A tyrosine on a helix marked the middle of this site on the Pseudomonas lysozyme inhibitor LprI N-terminal domain-containing protein. The binder was a nanobody, and both chains are numbered sequentially as shown. All structures were predictions, and changes in binding were computed from them rather than measured.

Target: MRQWSGHARYLAEWAVHNNRVDYASVCTNHRRGSIDYRECRKAVKQHFKRICQQSRERYAQSADAEALAREQRYCSAANGFSPMG

Starting nanobody: QVQLVESGGGSVQAGGSLRLSCAASGTTSGIYAYGWFRQAPGKEREGVAALFTSDGAAYYADSVKGRFTVSLDNAKNTVYLQMNSLKPEDTALYYCAAGRLSGSSGGRGKLQMYWGQGTQVTVSA

Computed backbone of the complex, before any changes:
């Protein structure tokens, strides 16, 4: 389980399996159908976009292996994760 | 295994152009990032350009933006670096890199990074 506290009202969590974000797991530490759940998932999608950009810049600078793994993990999520679904 | 072979290096006067090629062979399915890196004598290796195969996004070092373009021909498994408006400070040994990430259980993905032997670019004033 990964954690992110970028919004003080809630902690965001998600699982990663085989270097892929489990989209169904995103923000399940909040009750499904709640306002906090939906707002958490929207915020996490924006967070994935930021990580994607940062990871690509890091890889381009130094061929950092961890940056490449993060790029694959979060750029796919930034594109494919739907906060509503 | 992936093998990378660079070509297209040479000598040119400042303001000239060169196109580098990097041919990838072997188990090339699953490559999701290419990079161009360079190392000048007495300096550390630095990133020049990267290309991500999922969406074709390209990234460049500030020193080459607007002058260099990275591209990929998927049919040939060949990545290119078009270098225009070359300057003496672009003189370096240029390396191609490729990244594959194999899935693995437990979240410990194995990154496989491959490097070519390099091709020399020399830009005279």
């Amino acid at each position: 389980m990964r954690q992110w506290s970028g919004h003080a009202r809630y902690l965001a969590e998600w699982a990663v399996h085989n270097n892929r974000v489990d989209y169904a797991s995103v923000c399940t530490n909040h009750r499904r159908g709640s306002i906090d759940y939906r707002e958490c998932r929207k915020a996490v999608k924006q967070h994935f976009k930021r990580i994607c950009q940062q990871s690509r810049e890091r890889y381009a600078q130094s061929a950092d292996a961890e940056a490449l793994a993060r790029e694959q993990r979060y750029c796919s999520a930034a594109n494919g994760f739907s906060p509503m679904g | 295994q992936v093998q990378l072979v660079e070509s297209g290096g040479g000598s040119v006067q400042a303001g000239g152009s060169l196109r580098l090629s990097c041919a990838a062979s072997g188990t090339t399915s699953g490559i999701y990032a290419y990079g161009w890196f360079r190392q000048a004598p007495g300096k550390e290796r630095e990133g020049v350009a990267a290309l991500f195969t999922s969406d074709g996004a390209a990234y460049y070092a500030d020193s080459v933006k607007g002058r260099f373009t990275v591209s990929l021909d998927n049919a040939k498994n060949t990545v290119y670096l078009q270098m225009n408006s070359l300057k003496p400070e672009d003189t370096a040994l240029y390396y191609c890199a490729a990244g594959r990430l194999s899935g693995s259980s437990g979240g410990r993905g194995k990154l496989q990074m491959y490097w070519g032997q390099g091709t020399q670019v020399t830009v005279s004033a």

At the start, the binder's Ala33, Ala50, Phe52 and Met113 surrounded the target's Tyr59. The binder's own Tyr59, in CDR2, lay along the target's Gln53, Arg56 and Glu57, while framework residues met the target's Gln61 to Ala63. Each design was made from the running best and compared with it.

## Design 1

Y32E and G35R in CDR1 accompanied F52V in CDR2. Tyr32 had touched the target's Leu68 and Gln72 and hydrogen-bonded to the Leu68 backbone. Gly35 had grazed target Tyr59, and Phe52 had rested against target Arg56, Tyr59 and Glu71. The result was a large predicted loss. No reliable binding arrangement emerged, and the cause could not be assigned to one substitution.

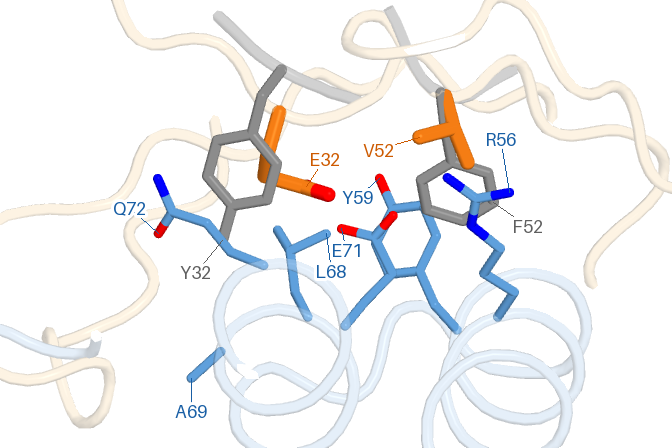
Y32E and F52V on the earlier pose near Arg56, Tyr59, Leu68 and Glu71, with old side chains gray, new ones orange and target residues blue. Only one of the repeated predictions is pictured each time, with dashes for its possible hydrogen bonds; only those that persist from model to model count as bonds in the text.

## Design 2

L101M and M113E changed CDR3, where Leu101 had contacted the target's Gln72 and Met113 the target's Tyr59. Together they brought a predicted gain and became the running best. Met101 stayed against Gln72, Glu113 lay against target Leu68, and the binder's Phe37 reached target Tyr59 as Ala33 left it. These small rearrangements did not clearly explain the gain.

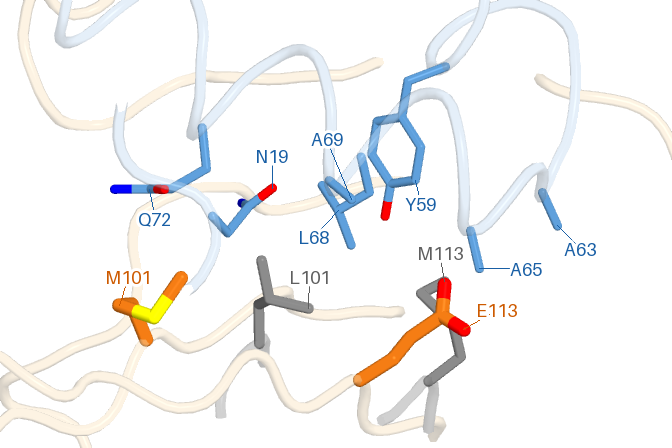
M113E and L101M near the target's Tyr59, Leu68 and Gln72.

## Design 3

G35S added a small side chain where the binder's glycine had only brushed target Tyr59. A predicted loss followed. Ser35 made little contact either, but the binder's Phe37 and Ala50 left that tyrosine and Tyr32 lost its hydrogen bond, despite new contacts elsewhere. Even serine may have been enough to shift the fit.

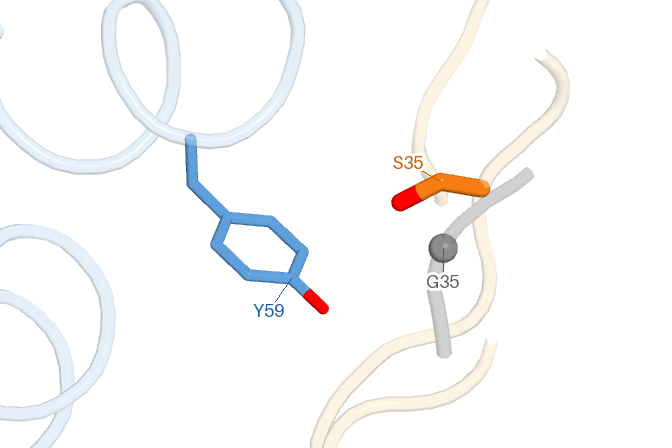
G35S beside the target's Tyr59.

## Design 4

G35S returned with Y59I in CDR2 and A97W in CDR3. Gly35 and Ala97 had been at the fringe of target Tyr59, while the binder's Tyr59 had lain against target Arg56 and Glu57. The predicted loss was large, and the complex could not be modelled confidently. Tryptophan may have crowded the site, or isoleucine covered the helix less well than a flat ring.

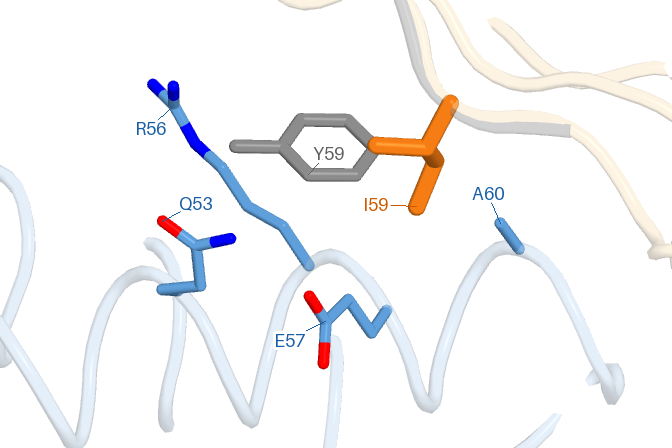
Y59I on the earlier pose, near the target's Gln53, Arg56, Glu57 and Ala60.

## Design 5

Y34F removed a CDR1 hydroxyl from a residue scarcely in contact with target Tyr59, and F52L replaced the ring against target Arg56, Tyr59 and Glu71. This pair produced a large predicted loss, with no dependable placement. Leucine perhaps lacked the broad face needed there, although Y34F could have contributed.

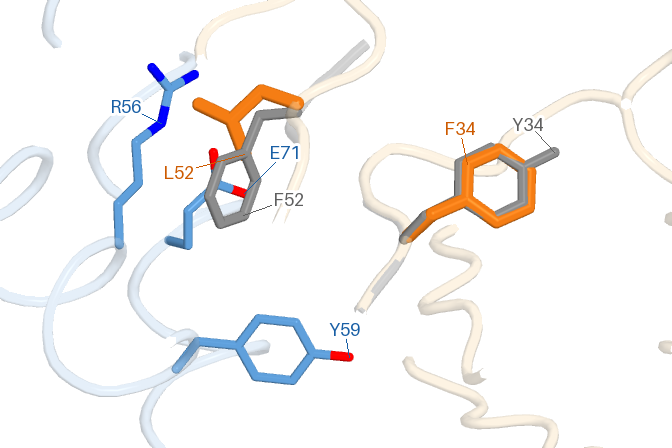
F52L and Y34F on the earlier pose, near the target's Arg56, Tyr59 and Glu71.

## Design 6

Y32W enlarged the binder's ring beside target Leu68, Glu71 and Gln72, and F52R introduced a charge beside target Arg56, Tyr59 and Glu71. Again there was a large predicted loss. The binder's position was uncertain; repulsion between its Arg52 and the target's Arg56 was one possible cause.

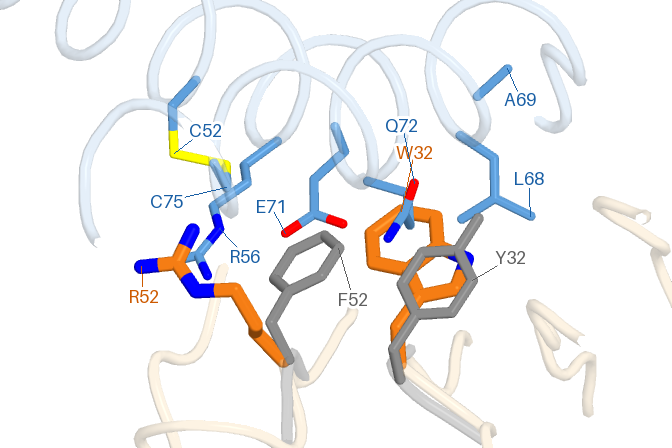
Y32W and F52R on the earlier pose, near the target's Arg56, Leu68, Glu71 and Gln72.

## Design 7

F52Y added a hydroxyl to the ring against target Arg56, Tyr59 and Glu71, while L111I altered a CDR3 residue touching target Ala69. Predicted binding was essentially unchanged, and the running best stood. Tyr52 kept the ring's contacts and hydrogen-bonded to the Arg56 backbone; Ile111 also reached target Leu68 and Gln72. Keeping a six-membered ring probably preserved the fit, but the extra contacts brought no net benefit.

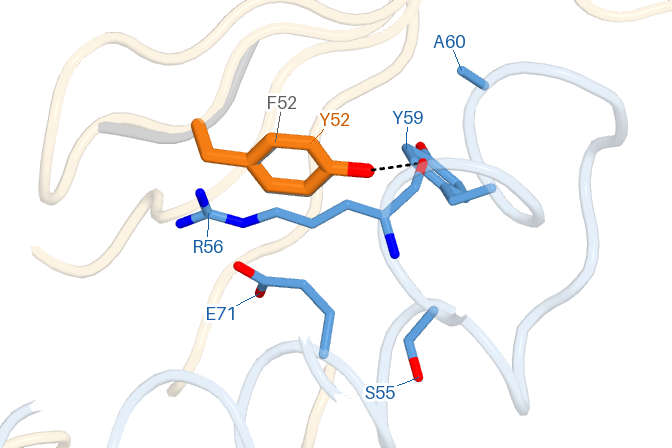
F52Y among the target's Arg56, Tyr59 and Glu71.

## Design 8

Y32S, F52L and D55R replaced the binder's rings against target Leu68 and Tyr59, respectively, and the CDR2 aspartate that formed a salt bridge with target Arg56. They gave a large predicted loss and no trustworthy complex. Reduced aromatic surface and a positive charge facing Arg56 were both plausible reasons.

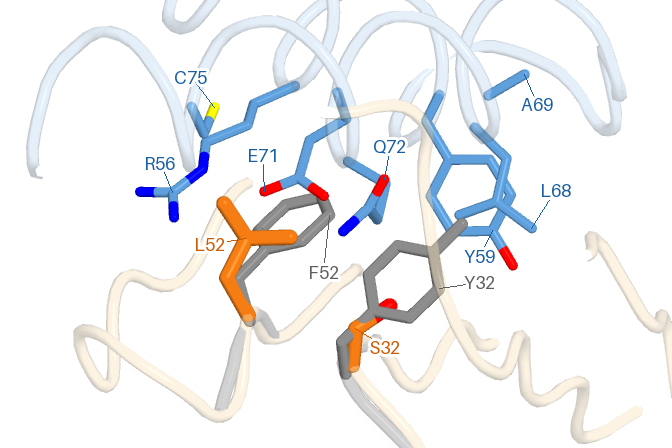
Y32S and F52L on the earlier pose, near the target's Arg56, Tyr59, Leu68 and Gln72.

## Design 9

Y32H, G35L and F52D changed the binder's contact with target Leu68, Glu71 and Gln72, its glycine near target Tyr59, and its ring against that tyrosine. A large predicted loss resulted, with the docking unresolved. Asp52 might have been repelled by Glu71, and Leu35 might have lacked room.

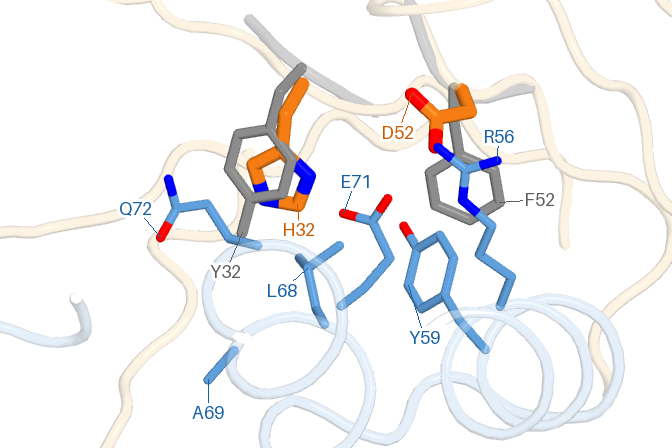
F52D and Y32H on the earlier pose, near the target's Arg56, Tyr59, Leu68 and Glu71.

## Design 10

D55F alone replaced the binder's salt-bridge partner for target Arg56. It caused a large predicted loss. Phe55 settled against the target's Cys75, Ser76 and Asn79, while the binder's neighbouring Ser54 also lost its hydrogen bond to Arg56. New surface contact apparently could not compensate for these polar interactions.

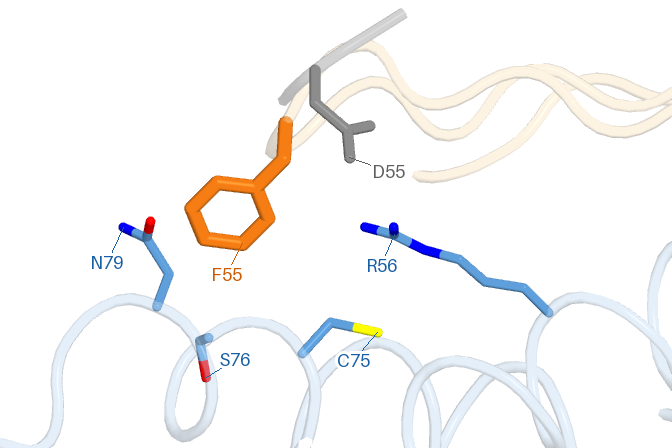
D55F with the target's Arg56, Cys75, Ser76 and Asn79.

## Design 11

G35F was combined with R108L and E113A in CDR3. Gly35 had skimmed target Tyr59, Arg108 had touched target Asn18, and Glu113 had touched target Leu68. The combination led to a large predicted loss, leaving no credible interface to inspect. Bulk at position 35 was a suspect, given the result with serine, but was not tested separately here.

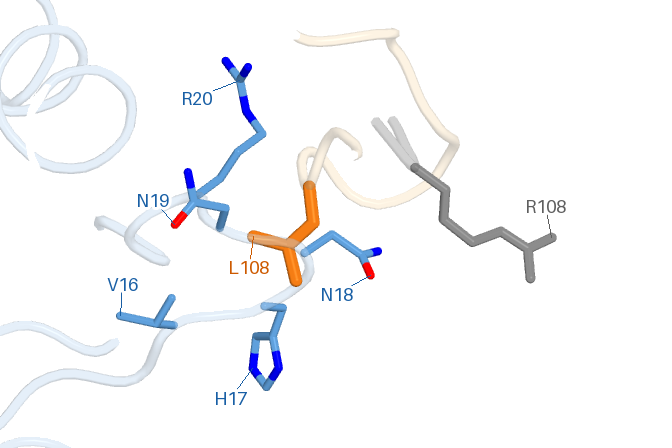
R108L on the earlier pose, near the target's His17, Asn18 and Asn19.

## Design 12

F52P put proline in place of the binder's ring against target Arg56, Tyr59 and Glu71. This substitution by itself meant a large predicted loss, and the binder could not be placed with confidence. Proline offered no aromatic face and may also have distorted CDR2.

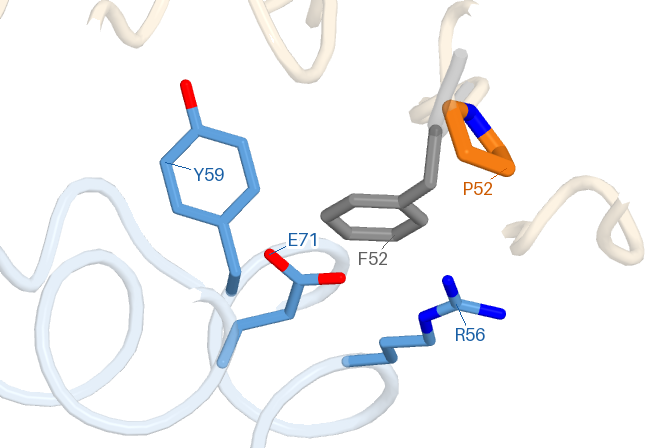
F52P on the earlier pose, near the target's Arg56, Tyr59 and Glu71.

## Design 13

L111P put proline into CDR3, where leucine had touched target Ala69. It yielded a predicted gain and became the running best. Pro111 lay against the target's Ala65, Leu68 and Ala69, and the binder's Ala33 returned to target Tyr59, although Phe37 left it and Glu113 left Leu68. The compact ring probably suited this nonpolar patch and may have steadied the loop.

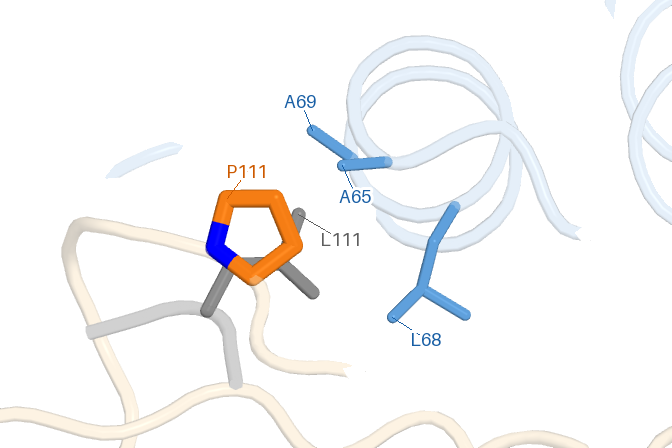
L111P near the target's Ala65, Leu68 and Ala69, with the old binder laid onto the new pose.

## Design 14

Y32R came with R100S and Q112H in CDR3. Tyr32 had rested against target Leu68 and Gln72, whereas Arg100 and Gln112 had only grazed Leu68. A predicted gain made this the running best. Arg32 formed a salt bridge with target Glu71 and retained the Gln72 contact. Ser100 remained peripheral, His112 had no consistent partner, and the binder's Pro111 left Ala69. The charge pair was a plausible explanation, though no design isolated it.

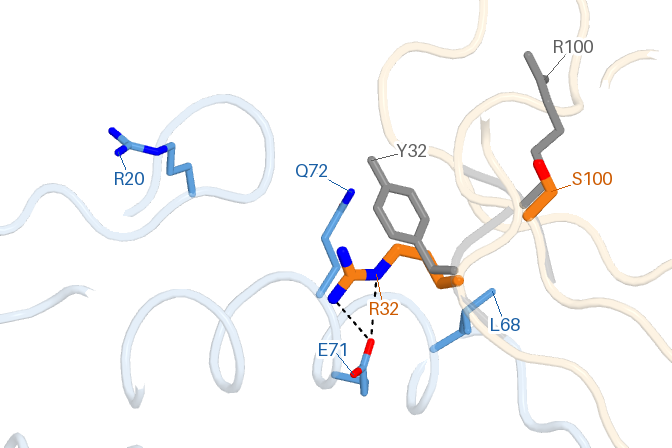
Y32R and R100S near the target's Leu68, Glu71 and Gln72.

## Design 15

F52H changed only the binder's ring against target Arg56, Tyr59 and Glu71. The outcome was a large predicted loss, without a reliable model of the complex. Aromaticity alone seemed insufficient, perhaps because histidine was smaller and more polar than phenylalanine or tyrosine.

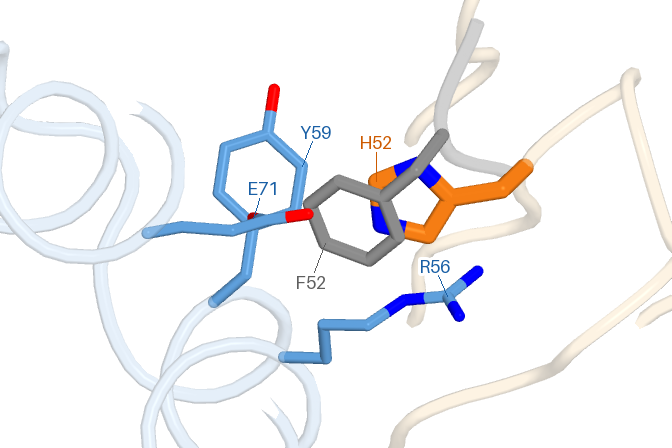
F52H on the earlier pose, near the target's Arg56, Tyr59 and Glu71.

## Design 16

G99N added a side chain to the CDR3 glycine whose backbone had hydrogen-bonded to target Tyr59. This ended in a large predicted loss. Asn99 hydrogen-bonded to that tyrosine and touched Leu68, but the binder's Glu113 lost the hydrogen bond it had by then formed with target Tyr59, along with its packing there and against Ala63. Asparagine probably displaced a better arrangement.

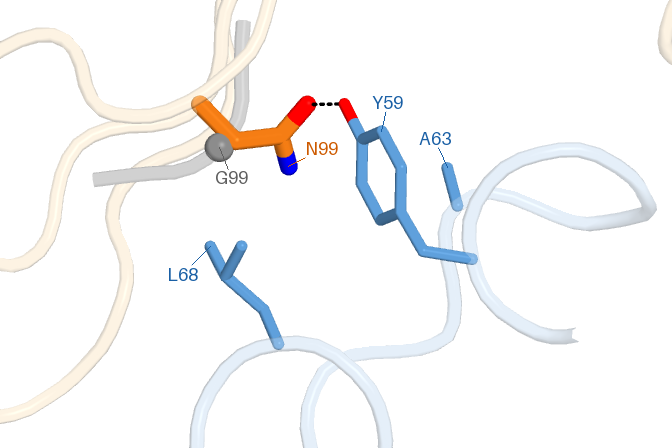
G99N among the target's Tyr59, Ala63 and Leu68.

## What the predictions favored

Design 14 was the overall best, with a confidently modelled interface and a large predicted gain over the start. It carried Y32R, R100S, L101M, L111P, Q112H and M113E.

Final nanobody: QVQLVESGGGSVQAGGSLRLSCAASGTTSGIRAYGWFRQAPGKEREGVAALFTSDGAAYYADSVKGRFTVSLDNAKNTVYLQMNSLKPEDTALYYCAAGSMSGSSGGRGKPHEYWGQGTQVTVSA

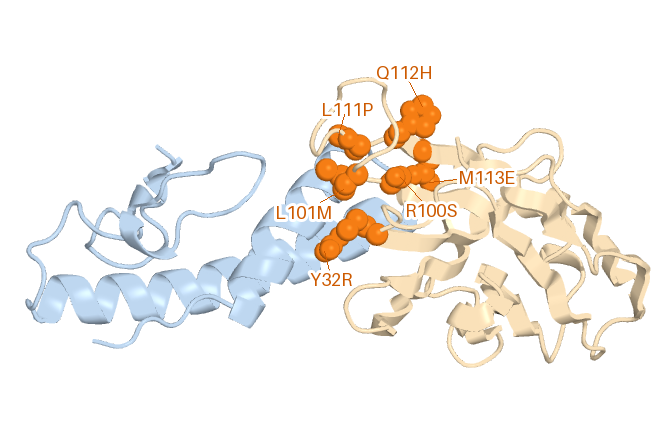
The final complex, with the target pale blue, the binder pale orange and side chains that differed from the start as orange spheres.

The predictions favored enclosing the target's Tyr59 with a six-membered aromatic ring at binder position 52, phenylalanine or tyrosine, and hydrogen bonds from the Gly99 backbone and Glu113. On either side, they favored complementary charges: binder Asp55, supported by Ser54, for target Arg56, and binder Arg32, less certainly, for target Glu71. Proline at binder position 111 suited the target's Ala65 and Leu68, with Met101 alongside. The binder's Tyr59 and its framework contacts through Phe37, Gly47 and Trp115 were retained, though never tested individually.

The changes to avoid were replacing binder Gly35 or Gly99, putting anything tried other than phenylalanine or tyrosine at position 52, and giving up the acid at position 55. Extra contacts were not favored when they came at the expense of the polar interactions with the target's Arg56 and Tyr59.